# Antibody Fv design against phenylalanine--tRNA ligase

Target, phenylalanine--tRNA ligase from Mesangiospermae: MLGFLVCMFGLQSLSLQFPQCYKDMSFWISDSFTENNLCEVVRGIAGDLAEEVRLIDNFTDKKGMTSHCYRIAYRSMERSLTNNEINQLQESVRETVQTKLNVVLR

Starting Fv, with heavy (HC) and light (LC) chains each numbered sequentially: VH: QVQLVQSGAEVKKPGASVKVSCKASGYTFTDHSIHWVRQAPGQGLEWMGYILGFIGAGSYHQNFKDRVTMTRDTSISTAYMELSRLRSDDTAVYYCARYRIEDGVPAGFDIWGQGTTVTVSS VL: DIVMSQSPSSLSASVGDRVTITCKSSQSLYLSKYNKYNLAWYQQKPGKSPKLLIYWGNTLESGVPDRFSGSGSGTDFTLTISSLQPEDFATYYCQQYYAGRTFGQGTKLEIK

Predicted starting complex, target first:
């Protein structure tokens, strides 16, 4: 399995009518960063459209700075999401994570 | 043919509210966020916040968060910005602007409305 | 907030001149995963709304004349007009969209 499940949001439909769409986000974390707070940001912006968040990469550089990469799965129960719609959600998440969670985007 | 058309000029007294509309045409409204930027007379540009076109989520700059509400009505492809408890230094031209994301990377404000002049005077 | 400092505040130039306007951010605007800077330049003429010229620091917006170019890295950015035309007299703004959205204070370019 690629990556580690961080959070799973809401009830998923047993009928897979519409595809999931994935977007990745990478940043340098701080001592105050928590994955619970990341999930709160993702849920607060995307609501039921975000299904899960996975940690798919993690490394620490020579200076002791740690970078995480998260994959967010987006899906609507009502229709296929467009790239433009997902890009809006992801950019809003990215901005909010940076300002609220005190991380540095890569 | 892509354009944002804003509501007309407003004259308000201190303490009142103003609601500016921004109607999109020539593109799928729900594909982009709408940002609001104001410009006081003879001054630079000040970002106020945004509303996503797709869903009703958004964010406001801290200077406005207690007084501004941004909404949209997808059925008529229109975004709204309402500023309450107006004071004289809110006199400005208020612009709506479409935010572009290209290949998953933000690419600035590519389409701007014509601006709405709001004058706050006693 | 990321502070954007433009210089000069105003300048006078003649048609045909090469003009440079600089913009400095209080922190890096670089997205290493994409090799891009979240920095845009806008032109605004009196009574008109801003017009996007450059995005990603150095990418020319479609329909903008190629006499406009953007350059820079990290925190230091430059807008260059290689041969000034009469329609280029305007106010120019840099804008970061890395974290929040902040504009420089503007550079007014006037005819000498």
């Amino acid at each position: 399995m690629l990556g580690f499940l961080v959070c799973m949001f809401g009830l998923q439909s047993l009928s897979l009518q519409f595809p999931q769409c994935y977007k990745d986000m990478s940043f340098w974390i701080s001592d105050s960063f928590t994955e619970n707070n990341l999930c709160e940001v993702v849920r607060g912006i995307a609501g039921d459209l975000a299904e899960e968040v996975r940690l798919i990469d993690n490394f620490t550089d020579k200076k002791g700075m740690t970078s995480h990469c998260y994959r967010i799965a987006y899906r609507s129960m009502e229709r296929s999401l467009t790239n433009n719609e997902i890009n809006q959600l992801q950019e809003s998440v990215r901005e909010t994570v940076q300002t609220k969670l005190n991380v540095v985007l890569r | 043919q892509v354009q944002l058309v804003q509501s007309g000029a407003e004259v308000k007294k201190p303490g009142a509210s103003v609601k500016v509309s921004c109607k999109a045409s020539g593109y799928t409204f729900t594909d982009h966020s709408i940002h609001w930027v104001r410009q006081a007379p003879g001054q630079g540009l000040e970002w106020m916040g945004y509303i996503l076109g797709f869903i009703g989520a958004g964010s406001y700059h801290q200077n406005f968060k207690d007084r501004v509400t941004m909404t949209r009505d997808t059925s008529i492809s229109t975004a709204y910005m309402e500023l309450s408890r107006l004071r004289s230094d809110d006199t400005a031209v208020y612009y709506c602007a479409r935010y572009r994301i290209e290949d998953g990377v933000p690419a600035g404000f590519d389409i701007w409305g014509q601006g709405t002049t709001v004058t706050v005077s006693s | 907030d990321i502070v954007m400092s433009q210089s000069p505040s105003s300048l006078s130039a003649s048609v045909g001149d090469r003009v440079t306007i600089t913009c400095k951010s209080s922190q890096s605007l670089y997205l290493s995963k994409y090799n891009k800077y979240n920095l845009a330049w806008y032109q605004q003429k009196p009574g008109k709304s801003p017009k996007l010229l450059i995005y990603w620091g150095n990418t020319l917006e479609s329909g903008v004349p190629d006499r406009f170019s953007g350059s820079g890295s990290g925190t230091d950015f430059t807008l260059t007009i290689s041969s000034l035309q009469p329609e280029d007299f305007a106010t120019y703004y840099c804008q970061q969209y890395y974290a929040g959205r902040t504009f420089g204070q503007g550079t007014k370019l006037e005819i000498k």

All structures and binding outcomes described here were computed, and none were measured.

## Contacts from target Gln88 to Arg106

The first design changed HC Ser33 to Asp in CDR-H1 and was predicted to be tolerated, with no advantage. Either residue only grazed target Gln88. Despite some shifts in other contacts, the starting Fv remained the running best.

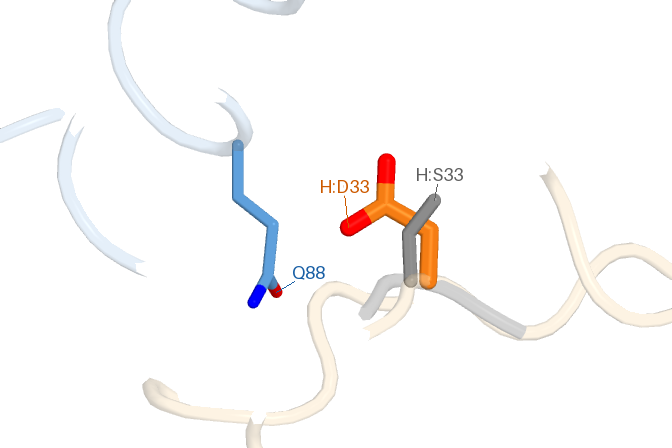
HC Ser33 to Asp beside target Gln88, with the old side chain gray, the new one orange and the target blue. Only one of the repeated predictions is pictured each time, with dashes for its possible hydrogen bonds; only those that persist from model to model count as bonds in the text.

Mutating HC Tyr50 to Trp in CDR-H2 was predicted to be damaging. Trp still lay against target Ser92 but lost the hydrogen bond Tyr had made to it, suggesting that the Tyr hydroxyl was more useful than a larger ring.

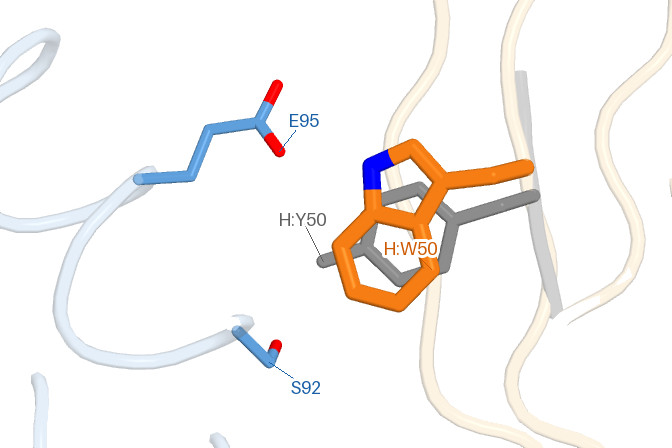
HC Tyr50 to Trp, with target Ser92 and Glu95.

LC Ser32 to Met, in CDR-L1, came out level in the prediction and was not kept. A backbone hydrogen bond with target Arg106 gave way to packing against that residue, apparently an even trade.

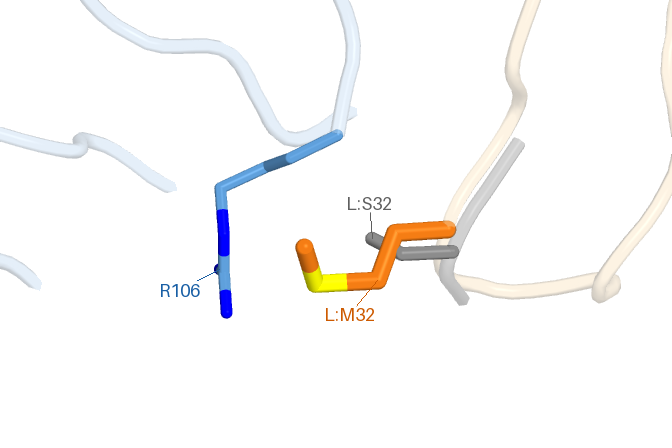
LC Ser32 to Met, with target Arg106.

Together, HC Phe54 to Asp and HC Ile101 to Leu were predicted to destabilize the complex severely. In CDR-H2, Phe had nestled among target Leu49, Leu81, Glu85 and Leu89, while Ile in CDR-H3 had rested on target Asn87 and Glu91. The mutant could not be placed reliably on the target. A charge among leucines was a plausible cause, but neither mutation was tested alone.

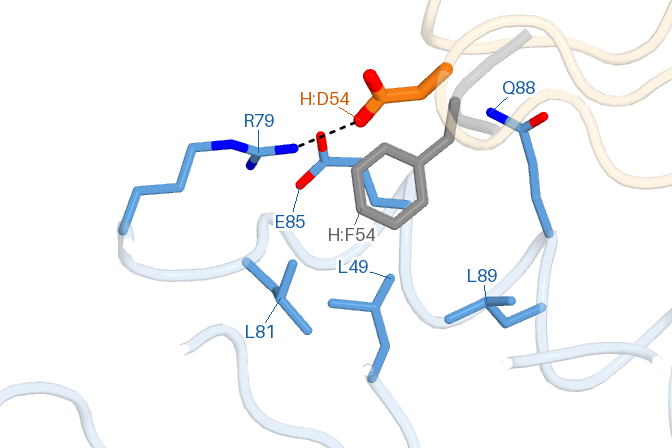
HC Phe54 to Asp, with target Leu49, Arg79, Leu81, Glu85, Gln88 and Leu89.

LC Lys33 to Gln came out ahead in the prediction and became the running best. Gln kept the backbone hydrogen bond with target Arg106 and added packing against target Ser26 and Arg106. A neutral amide probably settled beside the arginine more easily than a positively charged Lys.

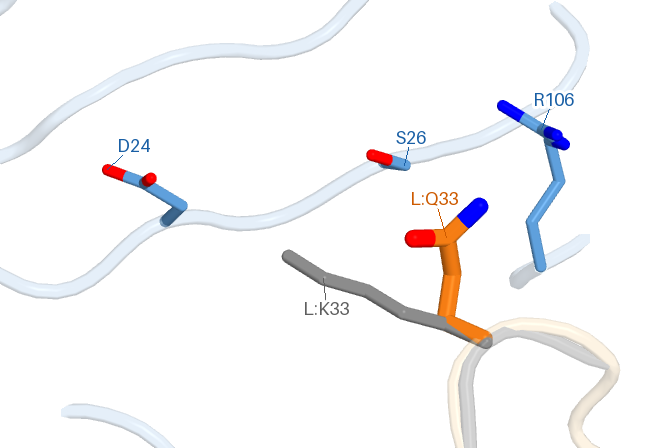
LC Lys33 to Gln, with target Asp24, Ser26 and Arg106.

## CDR-H1 and CDR-H2 around target Glu85

HC His32 to Tyr was predicted to be tolerated and left the running best unchanged. Both rings made only marginal contact with target Gln88.

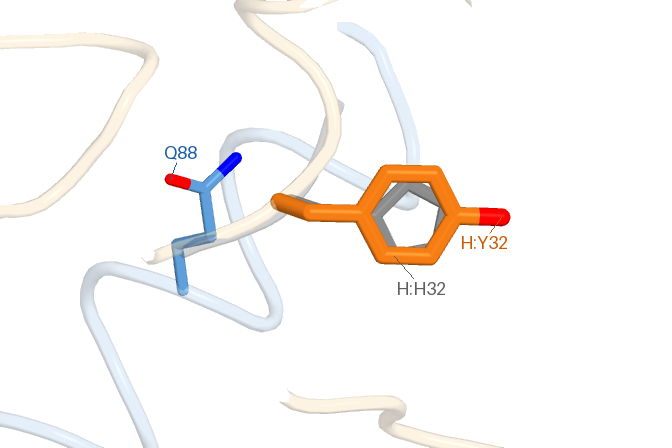
HC His32 to Tyr, with target Gln88.

Changing HC Thr30 to Tyr made no clear difference by the score, so Thr stayed. Tyr preserved the backbone hydrogen bond to target Gln88, hydrogen-bonded to target Arg79 and Glu85, and leaned on the latter. These gains may have been offset as HC Leu52 lost its packing with target Ser92, and HC Phe54 with target Leu81.

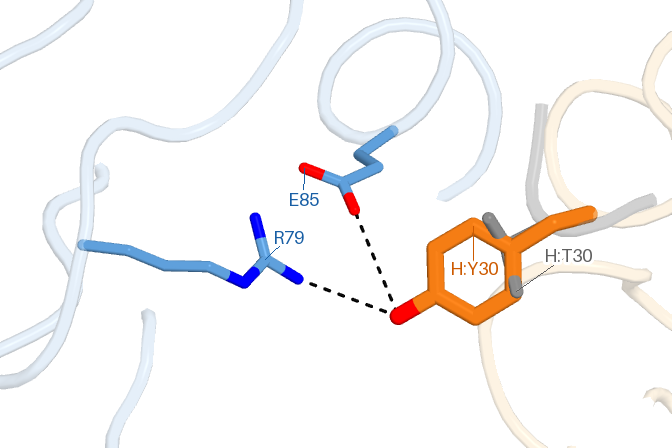
HC Thr30 to Tyr, with target Arg79 and Glu85.

The design with HC Asp31 to Thr roughly tied with the running best in the prediction and was set aside. Thr retained the packing against target Asn84 and the backbone bond to target Gln88. The hydrogen bond from Asp to target Asn84 disappeared, evidently at little cost.

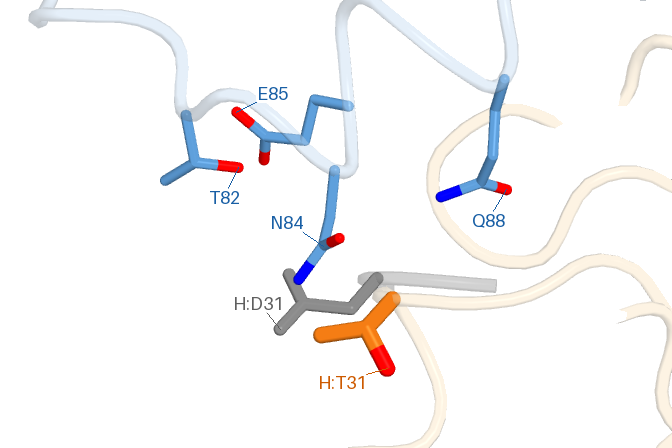
HC Asp31 to Thr, with target Thr82, Asn84, Glu85 and Gln88.

HC Phe54 to Trp was inferior by the score. Trp covered the same leucine-rich patch but lost the backbone hydrogen bond to target Gln88. The previous design had lost that bond without penalty, so an awkward fit of the bulkier ring may have mattered more.

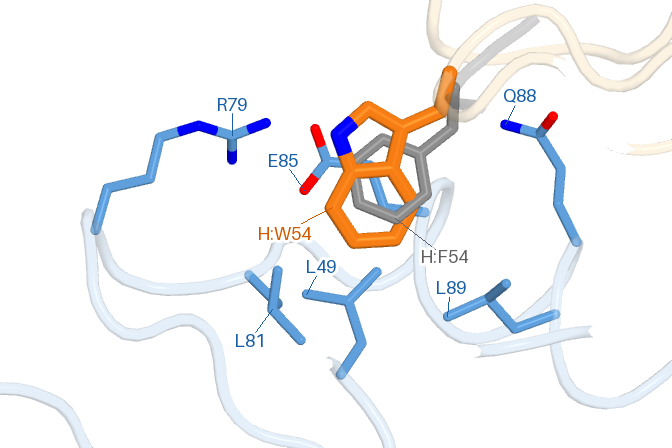
HC Phe54 to Trp, with target Leu49, Arg79, Leu81, Glu85, Gln88 and Leu89.

Pairing HC Phe54 to Tyr with HC Ile101 to Asn was predicted to be damaging. Tyr reached target Arg79 and hydrogen-bonded to target Ser76, but gave up target Leu89 and Gln88. Asn only skimmed target Asn87 and Glu91, where Ile had packed. New hydrogen bonds from CDR-H1 apparently could not make up for lost nonpolar contact, though the cost could not be assigned to either mutation.

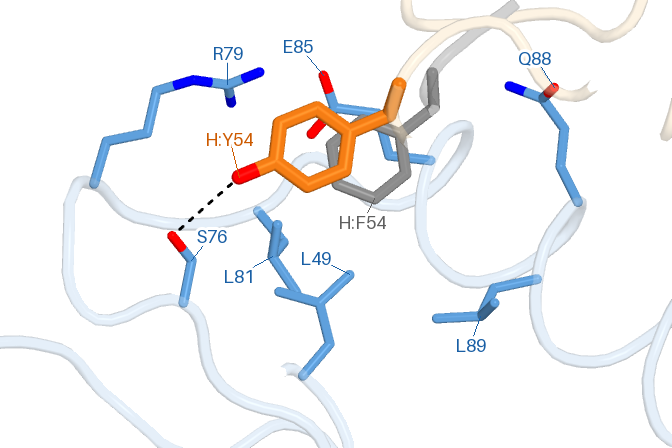
HC Phe54 to Tyr, with target Leu49, Ser76, Arg79, Leu81, Glu85, Gln88 and Leu89.

## The target helix from Gln88 to Gln98

In CDR-L3, LC Arg101 to Glu came out far behind in the prediction. Arg had formed salt bridges with target Glu91 and Glu95, and the mutant yielded no dependable model of the complex. Reversing the charge probably turned attraction into repulsion.

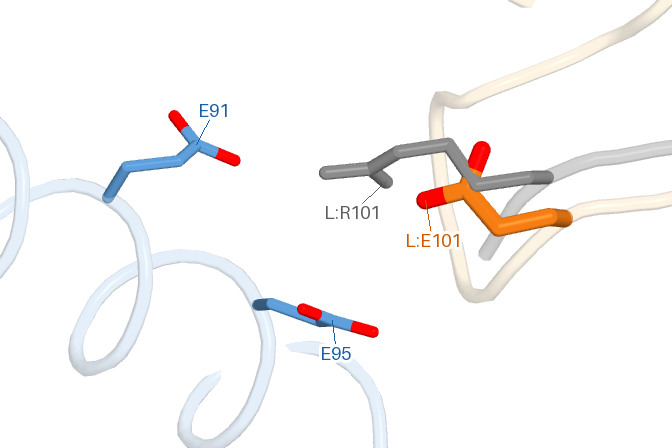
LC Arg101 to Glu, with target Glu91 and Glu95.

LC Tyr34 to Phe was predicted to be neutral and was not carried forward. Tyr had only brushed target Arg94, and Phe made no lasting contact, so the hydroxyl seemed to contribute little.

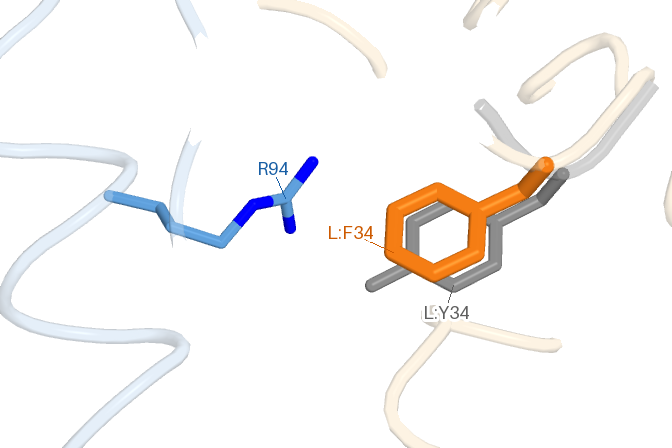
LC Tyr34 to Phe, with target Arg94.

HC Ser33 to Tyr was predicted to destabilize the complex. Where Ser had scarcely reached the target, Tyr packed against target Gln88 and Glu91 and hydrogen-bonded to the backbone of target Gln88 and Ser92. HC Phe54 lost its backbone bond to target Gln88, but the contacts did not readily explain the result. Since the smaller Asp had been tolerated, crowding was one possibility.

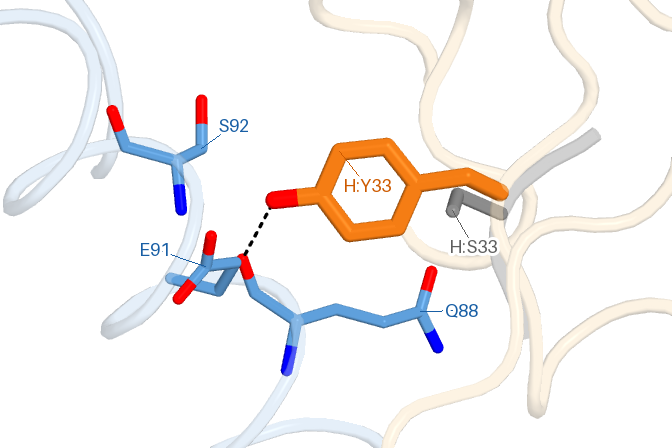
HC Ser33 to Tyr, with target Gln88, Glu91 and Ser92.

By the score, HC His32 to Ser was about equal to the running best and did not replace it. Like His and Tyr, Ser stayed at the fringe of target Gln88. Some CDR-H2 contacts rearranged, but side-chain size appeared unimportant here.

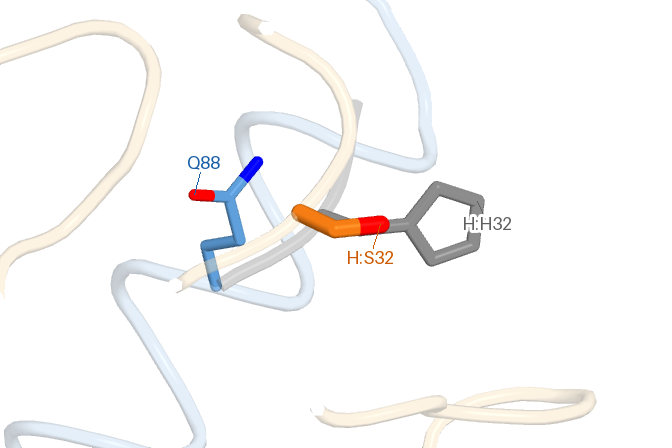
HC His32 to Ser, with target Gln88.

LC Ala99 to Lys was predicted to be advantageous and joined LC Gln33 in the running best. Ala had made only light contact with target Gln98 by this stage, whereas Lys packed against it. No salt bridge appeared, so the benefit may have come from the longer side chain's reach.

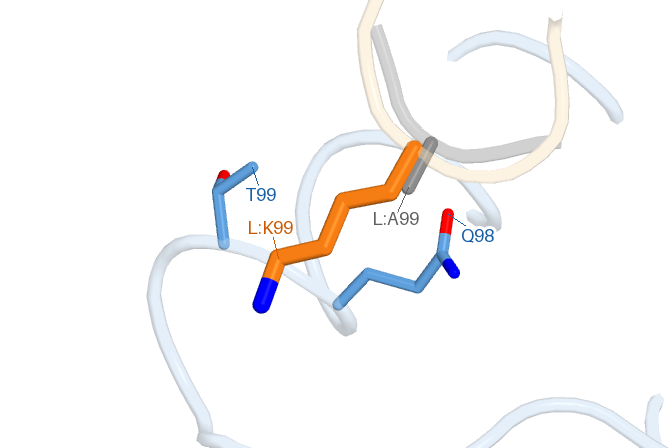
LC Ala99 to Lys, with target Gln98 and Thr99.

## The target's nonpolar and acidic patches

HC Phe54 to Lys was far inferior by the score. Packing against the target leucines vanished, and the new positive charge sat near target Arg79. HC Thr30, Asp31 and Gly53 also lost their backbone bonds to target Gln88, suggesting that a mismatch here disturbed both CDR-H1 and CDR-H2.

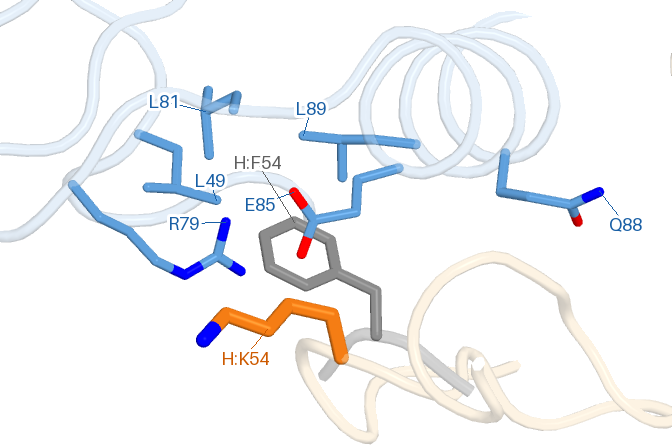
HC Phe54 to Lys, with target Leu49, Arg79, Leu81, Glu85, Gln88 and Leu89.

With LC Arg101 to Ala, the design came out behind in the prediction. Arg had a salt bridge to target Glu95 in the running best, while Ala had no consistent target contact. The penalty was milder than with Glu, as expected if Ala removed attraction without adding repulsion.

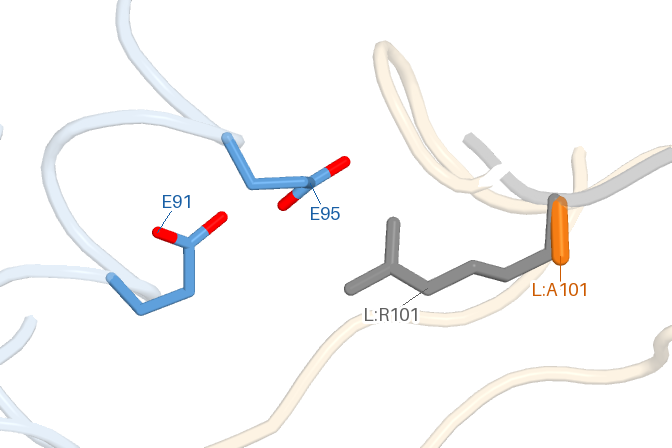
LC Arg101 to Ala, with target Glu91 and Glu95.

Combining HC Gly53 to Pro with HC Ala57 to Tyr was predicted to stabilize the complex, and both were kept. Tyr packed against target Ile45, which Ala had hardly reached, while Pro gave up the backbone bond from Gly to target Gln88. HC Phe54 left target Leu49 and Leu81 and exchanged its bond to target Gln88 for packing, and HC Tyr50 gained packing with target Ser92. Either the new nonpolar contact or a stiffer loop could have helped, as the mutations were not tested separately.

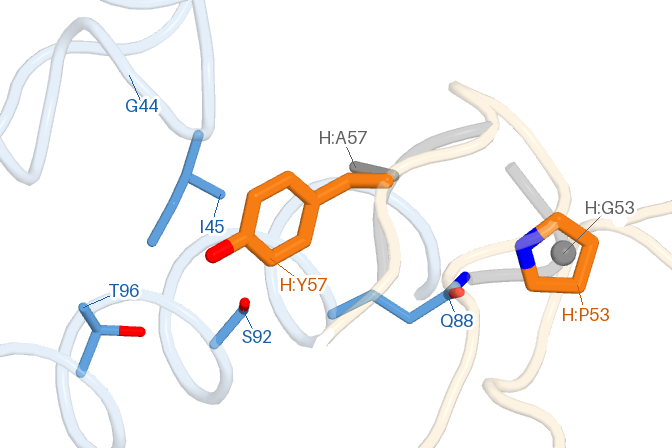
HC Gly53 to Pro and HC Ala57 to Tyr, with target Gly44, Ile45, Gln88, Ser92 and Thr96.

## The whole interface

The best design overall carried LC Lys33 to Gln, LC Ala99 to Lys, HC Gly53 to Pro and HC Ala57 to Tyr. It came out far ahead of the starting Fv in the prediction, with a confidently modelled interface.

Final sequence: VH: QVQLVQSGAEVKKPGASVKVSCKASGYTFTDHSIHWVRQAPGQGLEWMGYILPFIGYGSYHQNFKDRVTMTRDTSISTAYMELSRLRSDDTAVYYCARYRIEDGVPAGFDIWGQGTTVTVSS VL: DIVMSQSPSSLSASVGDRVTITCKSSQSLYLSQYNKYNLAWYQQKPGKSPKLLIYWGNTLESGVPDRFSGSGSGTDFTLTISSLQPEDFATYYCQQYYKGRTFGQGTKLEIK

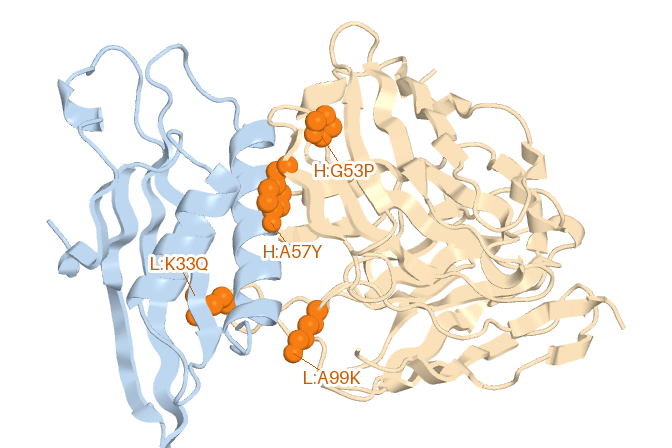
The final complex, with the target pale blue, the binder pale orange and the mutated side chains as orange spheres.

The predictions favored Phe at HC 54 against the surface around target Leu89, Arg at LC 101 facing target Glu91 and Glu95, and a hydrogen-bonding Tyr at HC 50 beside target Ser92. Around these, the CDR-H1 backbone held target Gln88, and HC Tyr99, Ile101 and Pro106 covered target Glu91. At the edges, the predictions preferred neutral Gln at LC 33 beside target Arg106, a long Lys at LC 99 against target Gln98, and HC Pro53 together with HC Tyr57, whose ring met target Ile45.

They most strongly disfavored designs with a charge at HC 54 or an acidic residue at LC 101. They also argued against Trp at HC 50 or 54, Tyr at HC 33, Ala at LC 101, and HC Tyr54 paired with HC Asn101. Added hydrogen bonds alone were a poor guide to predicted improvement.